This site on diadenosine tetraphosphate (Ap4A) hydrolase from Lactobacillaceae poses a mixed chemical problem. Aromatic and aliphatic side chains lie beside polar helix residues and exposed backbone, so a binder has to cover greasy surface while compensating the polar groups it takes out of water.

The target sequence is: MEKAACVFCQRKNIKIVLENELAVAFWDSHPVNKGHLLIIPKAHKVTYFDLSDAELLAINALSRQGKALIDQTFSPAGYNVGFNVGHYGGQTVMHCHCHLIPRYIDDDPHPAGGIRKLLPNGGEI

The starting design, a 64-residue minibinder, is: DDWEIVYKEVDGIEVQYIIIEKDGLYHVYAFQPNKVTPLKIILPPSELTEEKLKELGKKAIKLN

Predicted complex (target, then binder):
Amino acid sequence: MEKAACVFCQRKNIKIVLENELAVAFWDSHPVNKGHLLIIPKAHKVTYFDLSDAELLAINALSRQGKALIDQTFSPAGYNVGFNVGHYGGQTVMHCHCHLIPRYIDDDPHPAGGIRKLLPNGGEI
Amino acid sequence: DDWEIVYKEVDGIEVQYIIIEKDGLYHVYAFQPNKVTPLKIILPPSELTEEKLKELGKKAIKLN
Repeated sequence: MEKAACVFCQRKNIKIVLENELAVAFWDSHPVNKGHLLIIPKAHKVTYFDLSDAELLAINALSRQGKALIDQTFSPAGYNVGFNVGHYGGQTVMHCHCHLIPRYIDDDPHPAGGIRKLLPNGGEI
Repeated sequence: DDWEIVYKEVDGIEVQYIIIEKDGLYHVYAFQPNKVTPLKIILPPSELTEEKLKELGKKAIKLN
């Protein structure tokens, strides 16, 4: 279930922060905010919708552990958690990855809407 | 927000250090993989040496 061309399949590209049976977590190399964590299945699955139930639970467990670590280190005020699915959903590496993005006071002057702001008018009221 | 992540092998374990500069001091958090509770110290930048990081890394390993 590894794929030689996939950068997330090769252990040498990953400095593991957290790991369980089916998933690993590591710091994003191009973080949007300090403490931005990526959580991936160990097996090569392309999208969120390709994950088994066991893999979903494994990723969820690491997201909760990641939150605990990030809370103690960076003390964020909030989080965005999610997956980009497919090219037009913004996915650029075709190995499924969950984004755990810490949010800080004043990192966005208009925080309301969150994920809805993915499109230019999505956060407008 | 000046921050960085440093990785060093200490006693066969890759210890991760998150260093945050706040109010002229370094807030240094050391942890090993699969641990969620970092060992924290705060010190002036002039006191953060390679020896201090190794010392902190060893303490972080022993606590877990």

Nothing here is measured; every structure and every outcome is computed. The binder meets the target mainly with three strands and the loop that follows them. Each design is made from the current lead, at first the starting design, and is compared with it.

The first design has isoleucine in place of Leu56, a binder helix residue with no steady target contact. The swap increases the predicted affinity and is carried forward. Ile56 makes no steady contact either, so the interface contacts do not explain the gain.

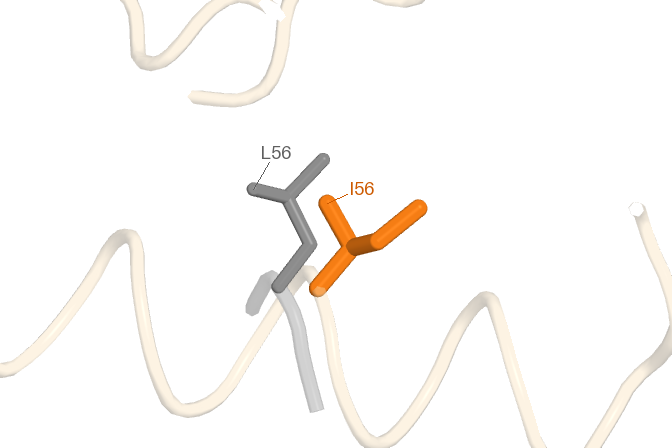
Isoleucine (orange) in place of Leu56 (gray), with no target residue (blue in close-ups) near enough to be drawn. Only one of the repeated predictions is pictured each time, with dashes for its possible hydrogen bonds; the text follows the consensus of the predictions, so the two can differ.

Next comes threonine in place of Pro33, a loop residue that only grazes the target's Ile16 and Val17. With this swap the binder is predicted to bind more strongly, and it becomes the current lead. Thr33 rests against target Ile16 and hydrogen bonds to its backbone. Proline has no hydrogen to donate, so the new bond may help, as may added contacts between the loop and the target's helix.

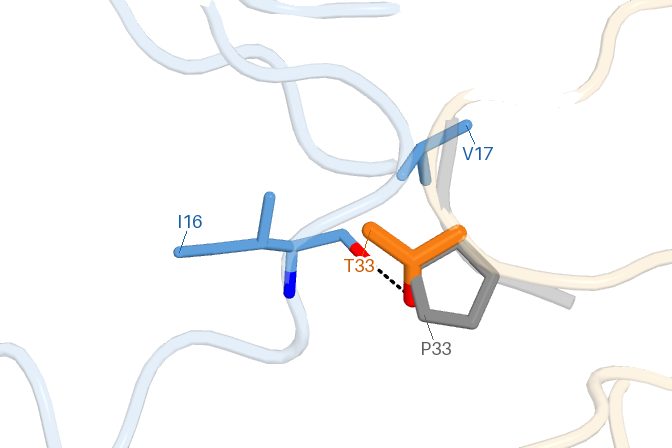
Threonine in place of Pro33, with target Ile16 and Val17.

Glycine goes in place of binder Asn34, which pairs backbone to backbone with target Val17, touches Leu18 and Glu19, and hydrogen bonds to the Glu19 backbone. The computed effect on binding is detrimental, so asparagine stays. Gly34 keeps only the backbone pairing, and neighboring Thr33 loses its hydrogen bond. The asparagine side chain probably both grips the target and steadies the loop.

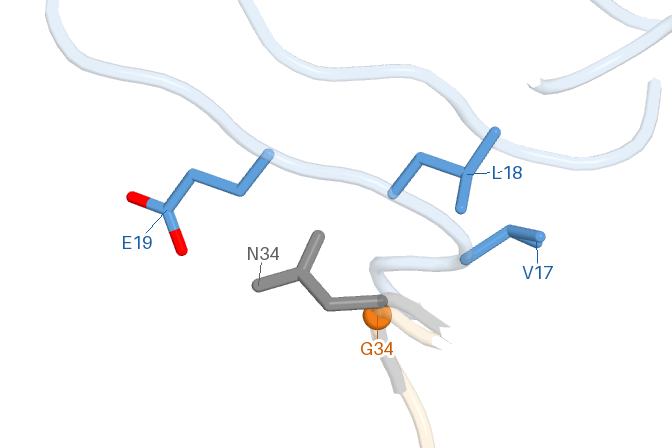
Glycine in place of Asn34, with target Val17, Leu18 and Glu19.

On the third strand, leucine goes in place of Tyr29, which lies against target Thr73. The swap sharply decreases the predicted affinity and is dropped. Leu29 still reaches Thr73, while binder Trp3 loses touch with target Pro31. A broad ring may cover this spot better than a branched chain, though the contacts hardly account for so large a loss.

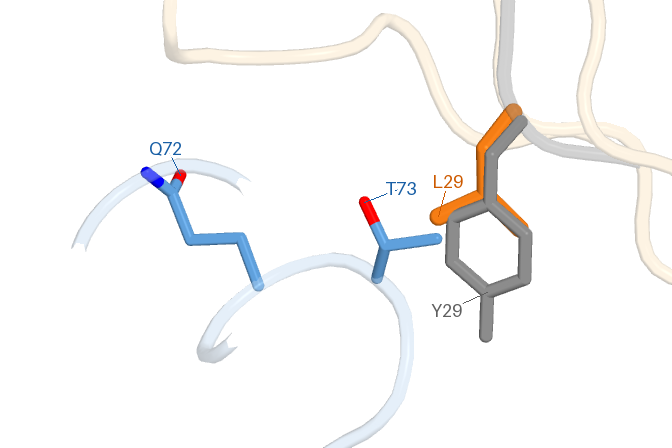
Leucine in place of Tyr29, with target Gln72 and Thr73.

The next design has tyrosine in place of Trp3, a first-strand residue touching the target's Pro31, Lys34 and Phe74. It is expected to bind about as strongly, and the current lead stands. Tyr3 keeps Lys34 and Phe74 but gives up Pro31, which suggests that a single ring supplies most of the useful packing.

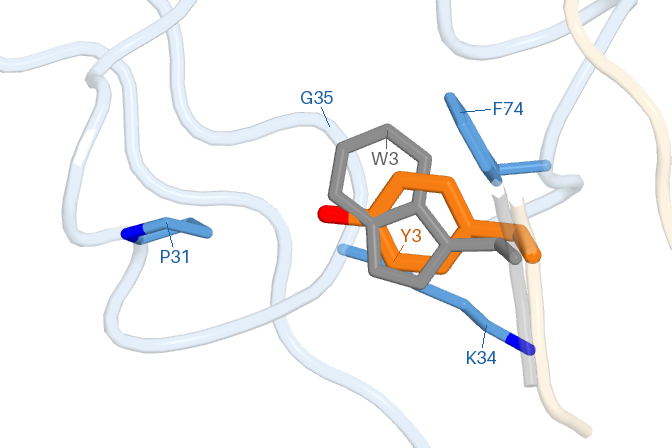
Tyrosine in place of Trp3, with target Pro31, Lys34, Gly35 and Phe74.

On the second strand, glutamate goes in place of Gln16, which hydrogen bonds to target Trp27 and to the backbone of target Ile16. The modelled effect is unfavorable, and the swap is set aside. Glu16 bonds to and leans on Trp27 but loses the backbone bond. A carboxylate cannot donate to a backbone carbonyl as an amide can, and partly burying its charge is probably costly too.

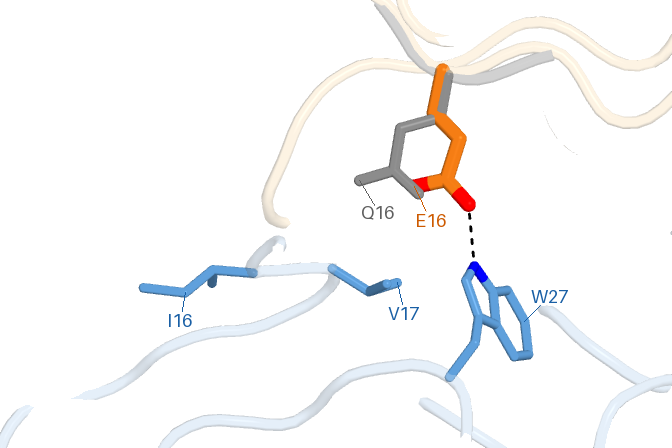
Glutamate in place of Gln16, with target Ile16, Val17 and Trp27.

In the loop, asparagine goes in place of Pro38, which sits against the target's Leu69 and Gln72. The change greatly lowers the predicted affinity, so proline is retained. Asn38 hydrogen bonds to target Thr73 and, through its backbone, to Gln72, but the proline's packing disappears, and binder Thr33, Val36 and Thr37 each lose a contact. The new bonds apparently do not repay the lost packing and the disturbed loop.

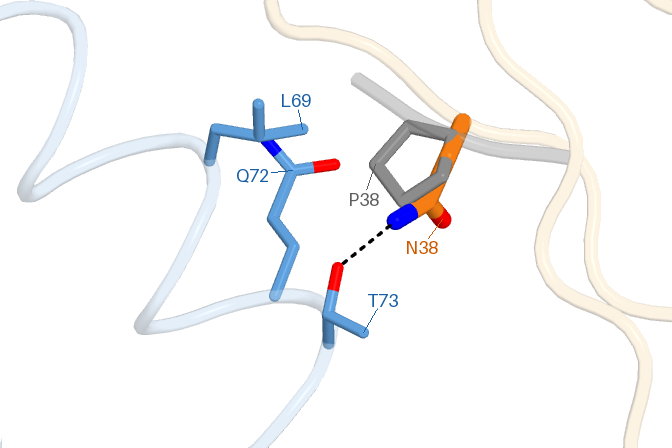
Asparagine in place of Pro38, with target Leu69, Gln72 and Thr73.

Nearby, phenylalanine goes in place of Val36, which nestles against target Gln65, Ala68 and Leu69 while its backbone bonds to Gln72. So edited, the binder is predicted to bind far less strongly, and valine stays. Phe36 keeps all of these contacts except Ala68. The ring may be too bulky to settle closely against the helix.

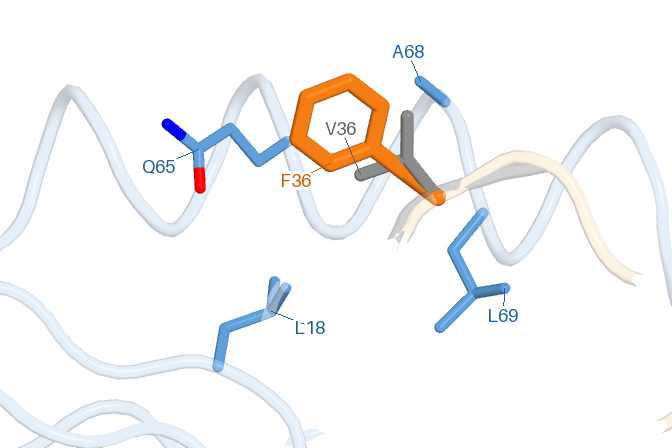
Phenylalanine in place of Val36, with target Leu18, Gln65, Ala68 and Leu69.

Another design puts tryptophan in place of Gln16, the hydrogen-bond partner of target Trp27 and the Ile16 backbone. The predicted effect on binding is favorable, and this becomes the current lead. Trp16 keeps the backbone bond and spreads over the target's Lys15, Ile16, Val17 and Trp27. Its indole NH is a donor, which glutamine also has and glutamate lacks, so the likely advantage is a preserved bond with much more covered surface.

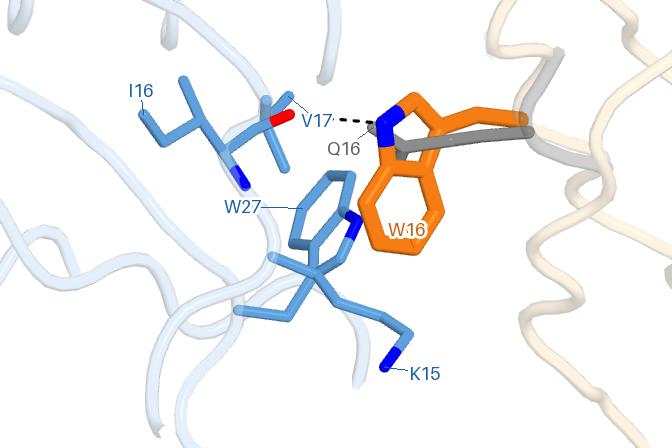
Tryptophan in place of Gln16, with target Lys15, Ile16, Val17 and Trp27.

Two swaps now come together: methionine in place of Phe31, which touches target Leu69, and threonine in place of Asn34, which bonds to the backbones of target Val17 and Glu19. The pair steeply reduces the computed affinity and is discarded. The binder cannot be placed on the target with confidence, so there are no new contacts to interpret, and neither swap can be blamed alone.

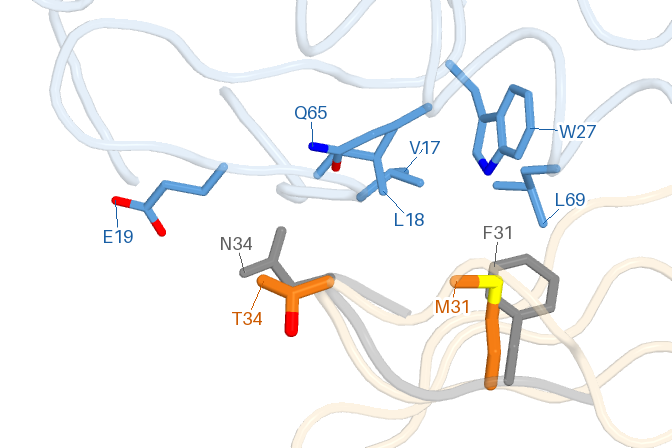
Methionine in place of Phe31 and threonine in place of Asn34, with target residues including Val17, Glu19, Trp27 and Leu69.

Another pair puts lysine in place of Ile20, which contacts target Phe74, and arginine in place of Lys35, which only brushes target Leu18 and Leu69. This design is expected to bind less strongly, and neither swap is kept. Lys20 has no lasting contact, Arg35 stays peripheral, and binder Trp3 slips off target Pro31. Lost nonpolar cover on Phe74 is a plausible cause, although the swaps are not tested separately.

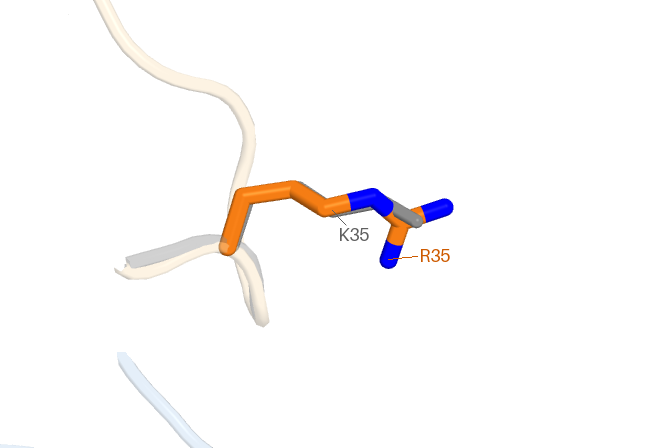
Arginine in place of Lys35, with no target residue near enough to be drawn.

Tyrosine in place of Trp3 returns, now alongside Trp16, with the old ring still touching target Pro31, Lys34 and Phe74. The computed effect is about neutral, and Trp3 remains. Tyr3 again holds Lys34 and Phe74 without Pro31, supporting the inference that either ring serves here.

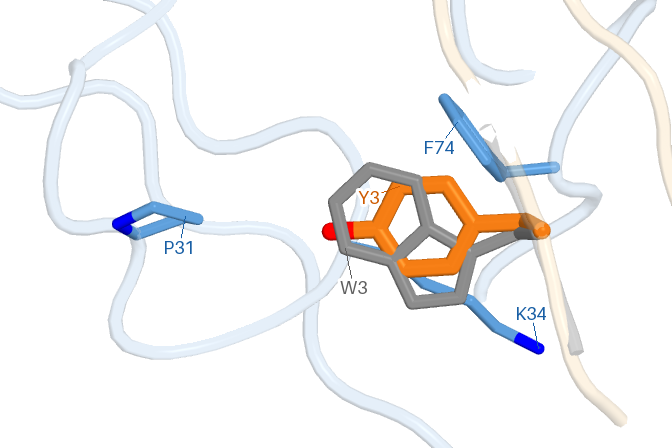
Tyrosine in place of Trp3, with target Pro31, Lys34 and Phe74.

Along the same strand, valine goes in place of Ile5, which in the current lead spans target Trp27 and Phe74. The swap decreases the predicted affinity and is dropped. Val5 reaches only Trp27, and binder Asn34 loses its packing against target Glu19. With one carbon fewer, valine seems too short to bridge the two rings.

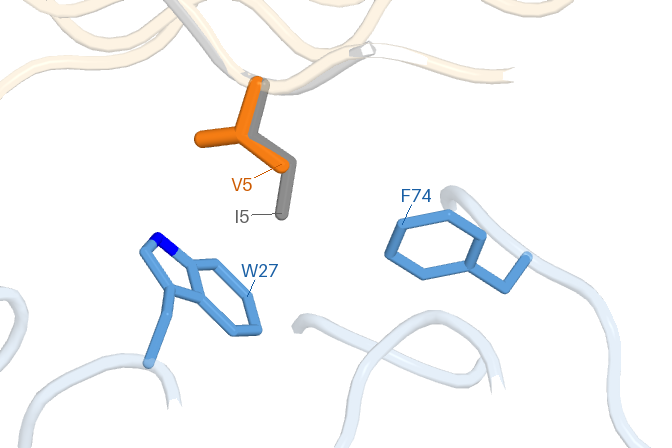
Valine in place of Ile5, with target Trp27 and Phe74.

Next is threonine in place of Tyr29, the ring resting on target Thr73. With this change the binder is predicted to bind much more weakly, so tyrosine stays. Thr29 still touches Thr73, and contacts appear elsewhere, but binder Ile5 loses target Phe74 and binder Pro38 loses Thr73. As with leucine, removing the ring disturbs other positions, hinting that tyrosine helps set how the sheet sits on the target.

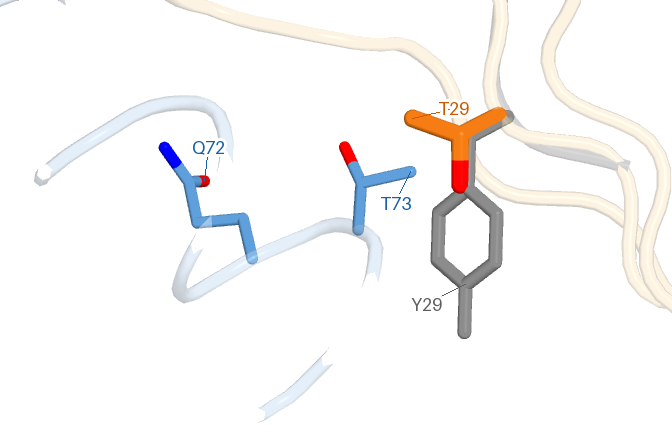
Threonine in place of Tyr29, with target Gln72 and Thr73.

A further design combines phenylalanine in place of Tyr7, which touches target Lys15, with valine in place of Pro38, which now touches target Gln72 and Thr73. The modelled effect on binding is favorable, and both swaps enter the current lead. Each new residue keeps its predecessor's partners, while binder Tyr29 gains contact with Gln72. A closer fit along the helix is possible, but the credit cannot be assigned to either swap.

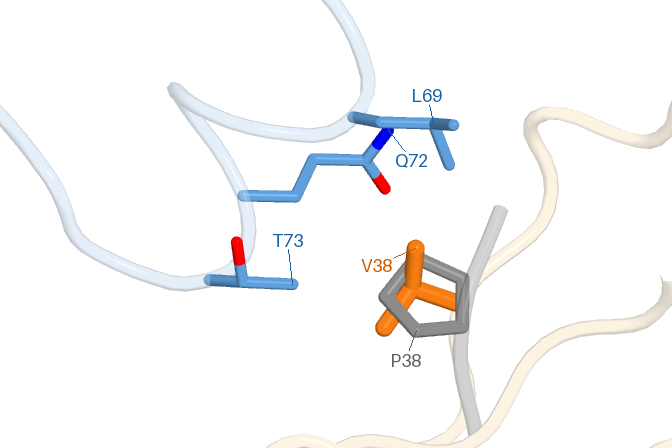
Valine in place of Pro38, with target Leu69, Gln72 and Thr73.

Methionine then goes in place of Thr33, which at this stage lies against target Ile16 without its earlier hydrogen bond. The swap lowers the predicted affinity, and threonine is retained. Met33 also touches Ile16, so the contacts leave the loss unexplained. A long, flexible chain may simply cost more to hold still.

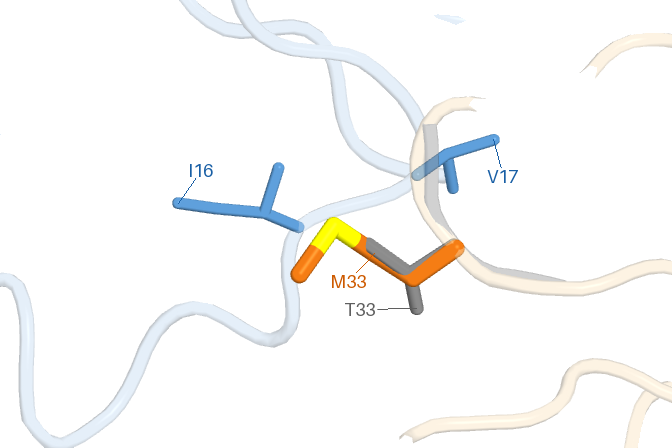
Methionine in place of Thr33, with target Ile16 and Val17.

Aspartate goes in place of Val38, which sits against target Gln72 and Thr73. This binder is expected to bind far less strongly and is set aside. Asp38 only skims Gln72, binder Tyr29 loses that same partner, and binder Val36 lets go of target Gln65 and Leu69. A charge that prefers water probably draws the loop off the helix, in keeping with the poor showing of polar asparagine here.

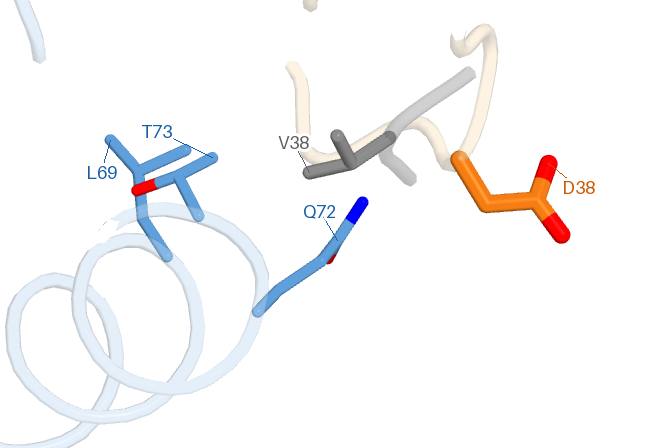
Aspartate in place of Val38, with target Leu69, Gln72 and Thr73.

The best design overall carries Phe7, Trp16, Thr33, Val38 and Ile56. Its interface is modelled with confidence, and it is predicted to bind far better than the starting design.

Its sequence is: DDWEIVFKEVDGIEVWYIIIEKDGLYHVYAFQTNKVTVLKIILPPSELTEEKLKEIGKKAIKLN

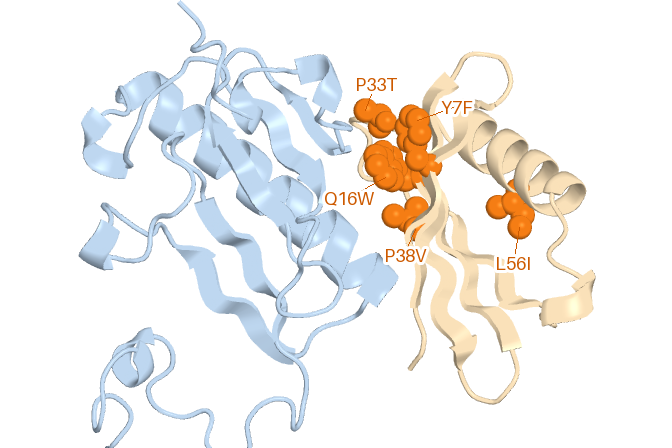
The whole final complex, with the target pale blue, the binder pale orange and the side chains that differ from the start as orange spheres.

For this target, the predictions favor a largely nonpolar binder sheet laid over the target's Trp27, Thr73 and Phe74. That means tryptophan or tyrosine at binder position 3, isoleucine at 5 and tyrosine at 29. Binder Phe7, Ile18, Ile20 and Phe31 add packing, though none is tested alone. At position 16, the preferred side chain is tryptophan, which covers surface while donating a hydrogen bond to the target's backbone.

In the binder's loop, the predictions favor threonine at 33 and asparagine at 34 along the target's exposed backbone, with compact nonpolar residues at 36 and 38 against its helix. Away from the interface, they prefer isoleucine to leucine at 56. They disfavor a carboxylate at 16, asparagine or aspartate at 38, smaller side chains at 5, 29 and 34, and added bulk at 33 or 36.